Side-chain requirements of a minibinder for a gamma carbonic anhydrase family protein

The site on this gamma carbonic anhydrase family protein from Candidatus Marinimicrobia mixes leucines and methionines with charged and polar side chains. A binder must therefore cover nonpolar surface while leaving nearby charges with partners or access to water. An 81-residue helical minibinder was mutated in successive trials, each compared with the best design so far. All structures and outcomes were computational predictions, without experimental testing.

Target sequence: MIIRPYQGKTPKIHPTAWIAENAVIIGDVEIGPRVNIWYNVVIRGDLNRIVIGAETNVQDGVIIHVESEDGPCLIGKRVTVGHAAIVHGCRVGDHALIGMGATVLSWADLGAGCLIAGNALIKEREIVPARTLWAGVPAKQRGEVNDEMFSRMSEGCDHYLHLADEYQRQDS

Starting binder: SKEELKQALLNEMKQFAKEEFQKIFETEDEEERQKKLKEIAKKVDKFLDLYEELFGLDESLNQFMLAVFEFYQELDRKYHQ

This is the structural model for those sequences.
Amino acid sequence: MIIRPYQGKTPKIHPTAWIAENAVIIGDVEIGPRVNIWYNVVIRGDLNRIVIGAETNVQDGVIIHVESEDGPCLIGKRVTVGHAAIVHGCRVGDHALIGMGATVLSWADLGAGCLIAGNALIKEREIVPARTLWAGVPAKQRGEVNDEMFSRMSEGCDHYLHLADEYQRQDS
Amino acid sequence: SKEELKQALLNEMKQFAKEEFQKIFETEDEEERQKKLKEIAKKVDKFLDLYEELFGLDESLNQFMLAVFEFYQELDRKYHQ
């Protein structure tokens, strides 16, 4: 893994986090407990800060970046950021799922437990209410995240925690 | 009937989505995988627009999305084990 300071700010990584060997983490980045960051991920907190809450998984090829002024990237607890997603200068509530290949643009506000479908584009400044399902380019609300769907999202998060434990065991 | 047409459309699109996700997970080249994802998403988006116009956003559509999501998760686990 590449851990690089920027302008005197060094990534702060909780000891229980697991980070793949080719991930790149730069600048003002805070990584919470049991966060698992997968292969080819780039997290660049150069123009603003990035916070990633506990037990969040950031899957292969994800890019997390920020906006200058008013554009930190704040990601909650137990969030799933699917393969190749782009998360840019936005707030992502706890338990949200960002589908593979989705793009979340600056100043968007994703409510807790929302589900962003694969390839969806969340426009700048979009407000996604909690427990809603959004899809499309540009995305709009297509449904709701009921208790059964929420339970499946939580199981997915647990799966990645288990998988990270497996990878960590092989690393040692 | 209208309900029979609704269920037929949902079943056909569900089968389509499952088959296409299977192909995506079987594709090793990342660029080709992303191209396939975009093509599938466009067809699903058009379906969602048509469905909403004909039937509105209802529980049947929500169950369709749940079923497709569950299948995606099964594939994700399979290809990461």

Mutations always refer to the binder. Initially, its second helix lay against target Asn119, Lys140 and Arg142, while its third ran from target Leu133 and Glu144 to His83 and Tyr160.

Trial 1. Leu48Glu + Asp76Glu replaced a second-helix leucine resting on target Arg142 and a third-helix aspartate hydrogen-bonded to target His83 and Tyr160. Predicted binding was much weaker. Glu48 formed a salt bridge with Arg142, but binder Glu52 lost its own, and Glu76 made neither hydrogen bond. The new ion pair may simply have displaced an existing one.

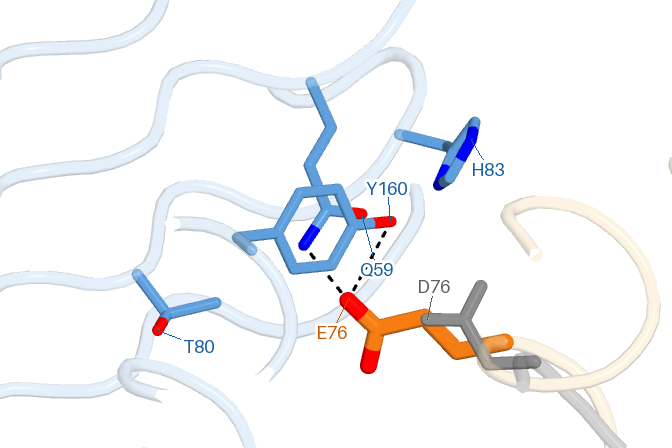
Asp76Glu near target Gln59, His83 and Tyr160, with the old side chain gray, the new one orange and target residues blue. Each close-up shows one of several predicted models, with close polar atoms joined by dashes; only those that persist from model to model count as bonds in the text.

Trial 2. Lys38His + Leu48Trp changed a second-helix lysine that grazed target Asn119 and the leucine on target Arg142. The variant was predicted to bind far more weakly. His38 hydrogen-bonded to Asn119, and Trp48 reached target Ala135 as well as Arg142. These added contacts did not explain the decline.

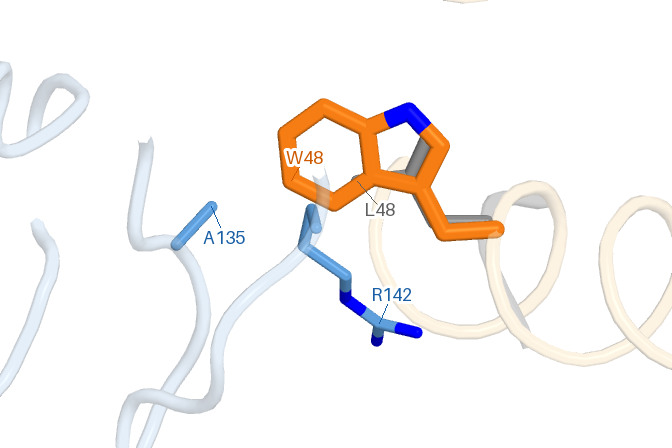
Leu48Trp beside target Ala135 and Arg142.

Trial 3. Ala41Leu + Asp76Glu lengthened a second-helix alanine against target Asn119 and the aspartate bonded to target His83 and Tyr160. The pair was expected to reduce affinity. Leu41 added contact with target Gly118, but Glu76 again lost the hydrogen bonds, suggesting that an extra methylene misplaced the carboxylate.

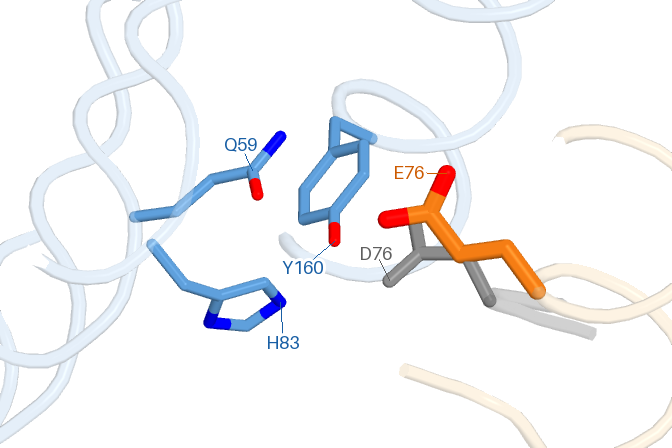
Asp76Glu with target Gln59, His83 and Tyr160.

Trial 4. Gln34Ile + Tyr72Arg altered a second-helix glutamine at the fringe of target Ala84 and Gly101 and a third-helix tyrosine lying on target Met100. Predicted binding weakened. Ile34 remained peripheral, and Arg72 scarcely reached Met100. A flexible, charged chain probably covered the methionine less well than an aromatic ring.

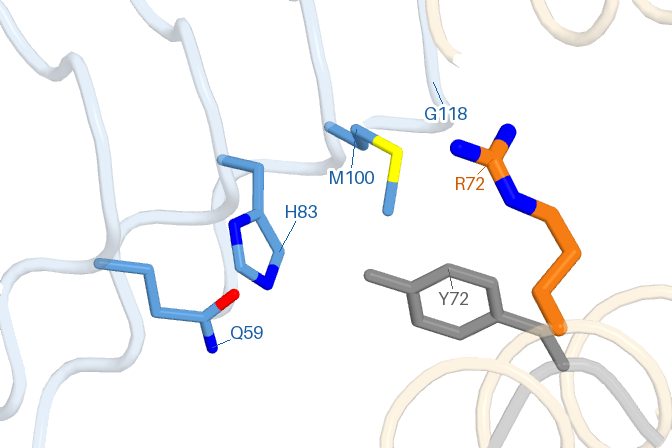
Tyr72Arg among target Gln59, His83, Met100 and Gly118.

Trial 5. Leu48Arg + Arg77Gln replaced the leucine on target Arg142 and a third-helix arginine that touched target His159 and lay near the like-charged target Arg152. Predicted binding was far weaker. No reliable bound arrangement emerged, so new contacts could not be assigned, although repulsion between Arg48 and target Arg142 was plausible.

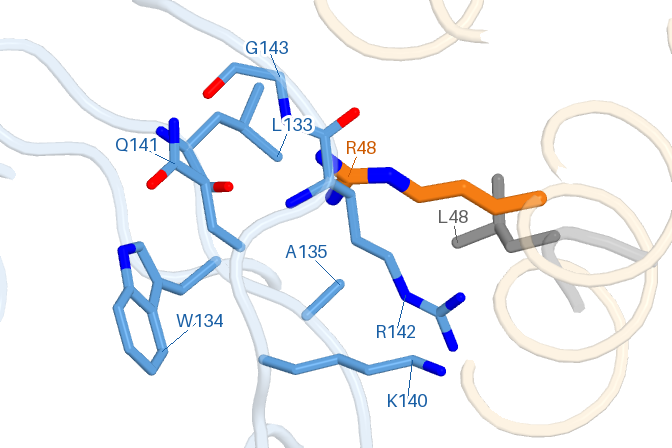
Leu48Arg near target Ala135, Lys140 and Arg142, with the variant superimposed on the earlier design's pose.

Trial 6. Lys38Asn + Gln63Arg changed two marginal residues: the lysine near target Asn119 and a third-helix glutamine near target Asn146 and Glu148. This design was predicted to bind more weakly. Asn38 stayed marginal and Arg63 found no lasting partner, leaving no clear explanation in the contacts.

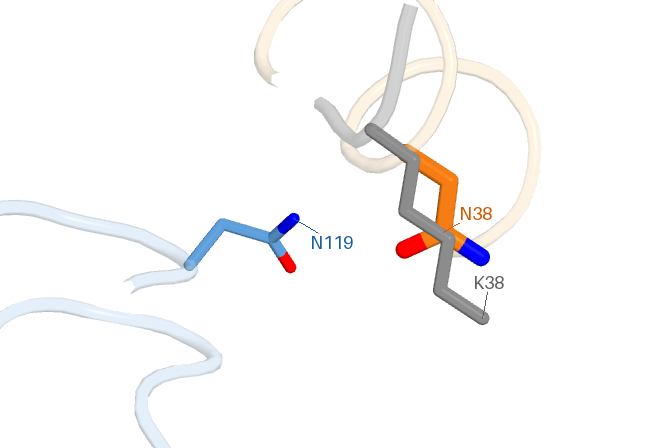
Lys38Asn next to target Asn119.

Trial 7. Leu66Phe + His80Tyr modified the third helix, where the leucine touched target Glu148 and Met149 and the histidine met target His83 and hydrogen-bonded to target Tyr160. Predicted binding was stronger, and both mutations were carried forward. Phe66 extended its packing to target Arg152, while Tyr80 gave up the hydrogen bond but spanned target His83 and Met100. Binder Asp45 also gained a salt bridge with target Arg142. The larger rings probably buried more surface, though their contributions could not be separated.

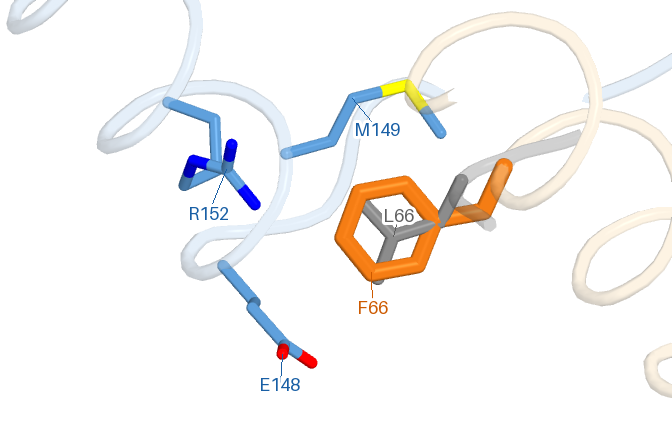
Leu66Phe against target Glu148, Met149 and Arg152.

Trial 8. Leu61Trp + Gln81Tyr enlarged a third-helix leucine that brushed target Arg142 and the terminal glutamine, which rested on target Tyr160 and Leu163. The pair was expected to reduce affinity sharply. Trp61 lay against Arg142 and hydrogen-bonded to its backbone, while Tyr81 retained only Leu163. Binder Asp45 lost its salt bridge and binder Asn62 its hydrogen bond to the target Glu144 backbone, suggesting that the added bulk shifted the binder.

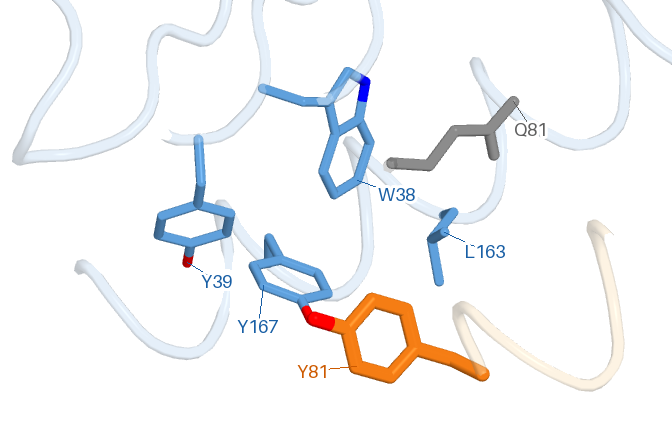
Gln81Tyr near target Trp38, Tyr39, Leu163 and Tyr167, with the old binder superimposed on the new pose.

Trial 9. Tyr72Arg + Tyr80Arg replaced two rings on target Met100, the first also touching target Gly118 and the second target His83. The variant was predicted to bind much more weakly. Arg72 kept contact with Met100 and hydrogen-bonded to target Asn119, but Arg80 left Met100 and only skimmed His83. Lost aromatic packing was a likely cause.

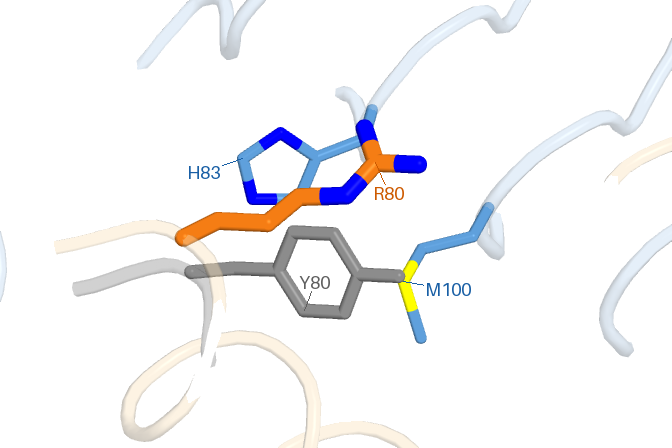
Tyr80Arg beside target His83 and Met100.

Trial 10. Leu57Ile + Phe69Leu changed a loop leucine on target Arg142 and a third-helix phenylalanine surrounded by target Leu97, Leu115, Met149, Arg152 and Met153. Weaker binding was predicted. Ile57 preserved its contact, whereas Leu69 kept only Leu115 and Arg152, probably underfilling this largely nonpolar pocket.

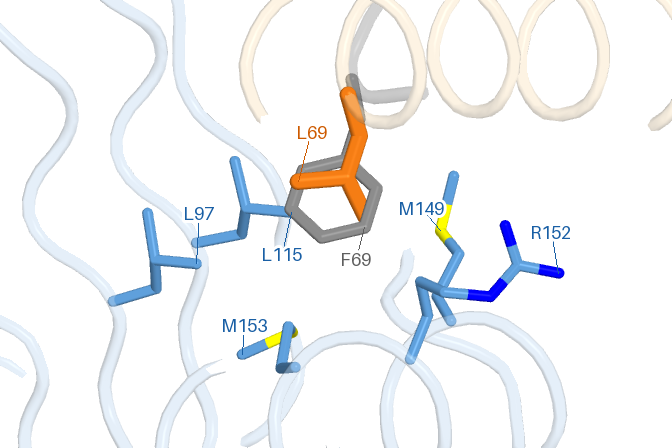
Phe69Leu among target Leu97, Leu115, Met149, Arg152 and Met153.

Trial 11. Leu48Asp + Tyr72Asp substituted the leucine on target Arg142 and the tyrosine on target Met100 and Gly118. Predicted affinity fell steeply. The bound geometry was too uncertain to interpret, but short carboxylates would be costly to bury and would replace little of the lost packing.

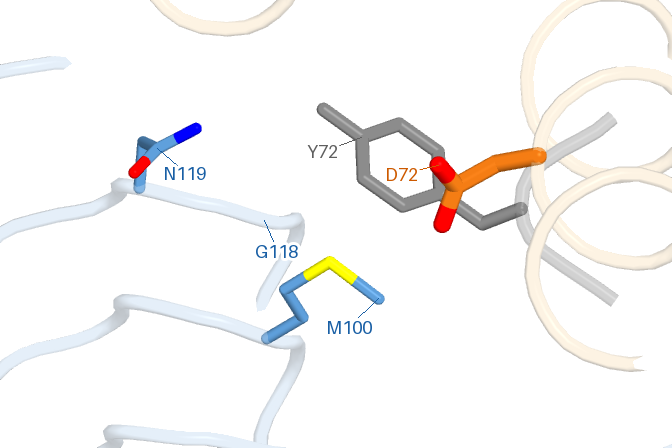
Tyr72Asp near target Met100, Gly118 and Asn119, with the variant overlaid on the earlier design's pose.

Trial 12. Ala41Leu + Gln63Leu changed an alanine now only skirting target Gly118 and Asn119 and a glutamine at the edge of target Asn146. Predicted binding was essentially unchanged, and neither mutation was retained. Leu41 settled against Asn119, while Leu63 made no persistent contact. This apparent tolerance of Leu41 pointed toward Asp76Glu as the liability in trial 3, although the backgrounds differed.

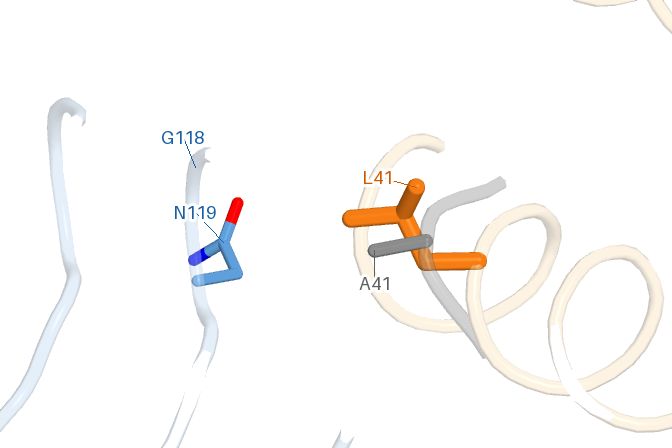
Ala41Leu beside target Gly118 and Asn119.

Trial 13. Leu61Ala + Phe66Val shortened the leucine bordering target Arg142 and the phenylalanine on target Glu148, Met149 and Arg152. The design was predicted to bind more weakly. Ala61 had no stable target contact and Val66 reached only Met149, consistent with a need for a large side chain at position 66.

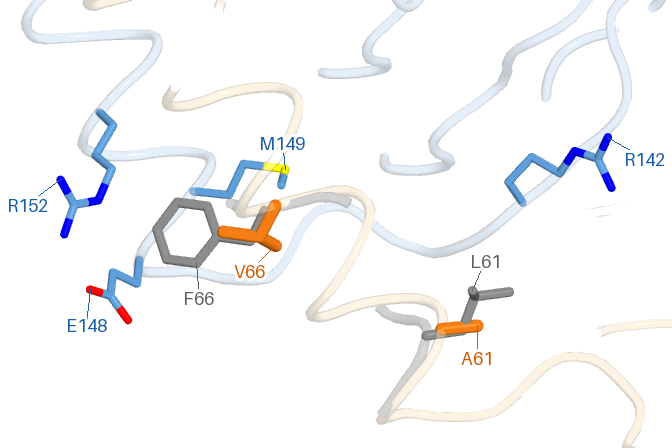
Phe66Val and Leu61Ala with target Arg142, Glu148, Met149 and Arg152.

Trial 14. Lys43Glu + Glu70Leu replaced a second-helix lysine with no regular target contact and a third-helix glutamate salt-bridged to target Arg152. The pair was expected to enhance affinity, and both mutations were kept. Leu70 packed against Arg152, and binder Gln73 regained a hydrogen bond to that arginine's backbone. Nonpolar contact may have suited Arg152 better than an ion pair competing with water. Glu43 stayed off the interface, but an effect on binder stability or overall charge could not be excluded.

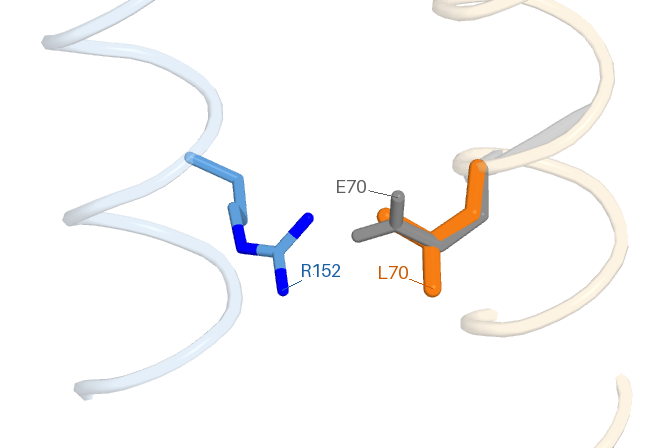
Glu70Leu against target Arg152.

Trial 15. Phe69Tyr + Tyr80His altered the ring nestled among target Leu97, Leu115 and Met153 and the tyrosine that contacted target Met100 and hydrogen-bonded through its backbone to target His83. Predicted binding was weaker. Tyr69 kept the same neighbors, but His80 lost Met100 and the hydrogen bond, and binder Asp45 lost its salt bridge to target Arg142. Reduced packing at position 80, a hydroxyl in nonpolar surroundings at 69, or both may have been responsible.

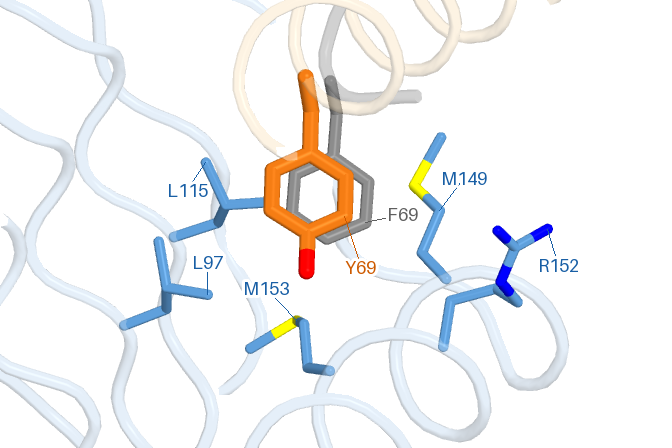
Phe69Tyr among target Leu97, Leu115, Met149, Arg152 and Met153.

The best design overall came from trial 14 and carried Lys43Glu + Leu66Phe + Glu70Leu + His80Tyr. It was predicted to bind more tightly than the starting design, with a confidently modelled interface.

Final binder: SKEELKQALLNEMKQFAKEEFQKIFETEDEEERQKKLKEIAKEVDKFLDLYEELFGLDESLNQFMFAVFLFYQELDRKYYQ

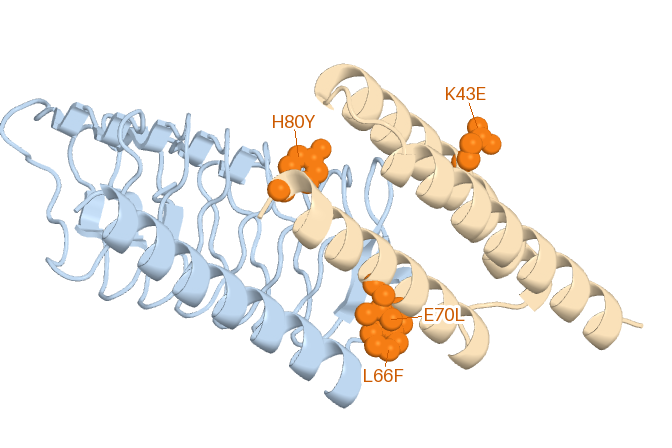
The final complex, with the target pale blue, the binder pale orange and side chains differing from the start as orange spheres.

Because mutations were tested in pairs, preferences at single positions remained inferences. The predictions favored a hydrophobic, aromatic face on the binder's third helix: Phe69 among target Leu97, Leu115 and Met153, Phe66 and Leu70 against target Arg152, and Tyr72 and Tyr80 on target Met100. Polar anchors accompanied it, with a short carboxylate at binder position 76 for target His83 and Tyr160, and binder Asn62 and Gln73 bonding to the target backbone. Around target Arg142, the favored arrangement combined packing by binder Leu48 and Leu57 with salt bridges from binder Asp45, Asp49 and Glu52, with Asp49 also engaging target Lys140.

The predictions disfavored designs with charge or tryptophan at binder position 48, charge at 72 or 80, glutamate at 76, smaller side chains at 66 or 69, tyrosine at 69, or added bulk at 61 and 81 together. New hydrogen bonds and salt bridges did not by themselves ensure stronger predicted binding.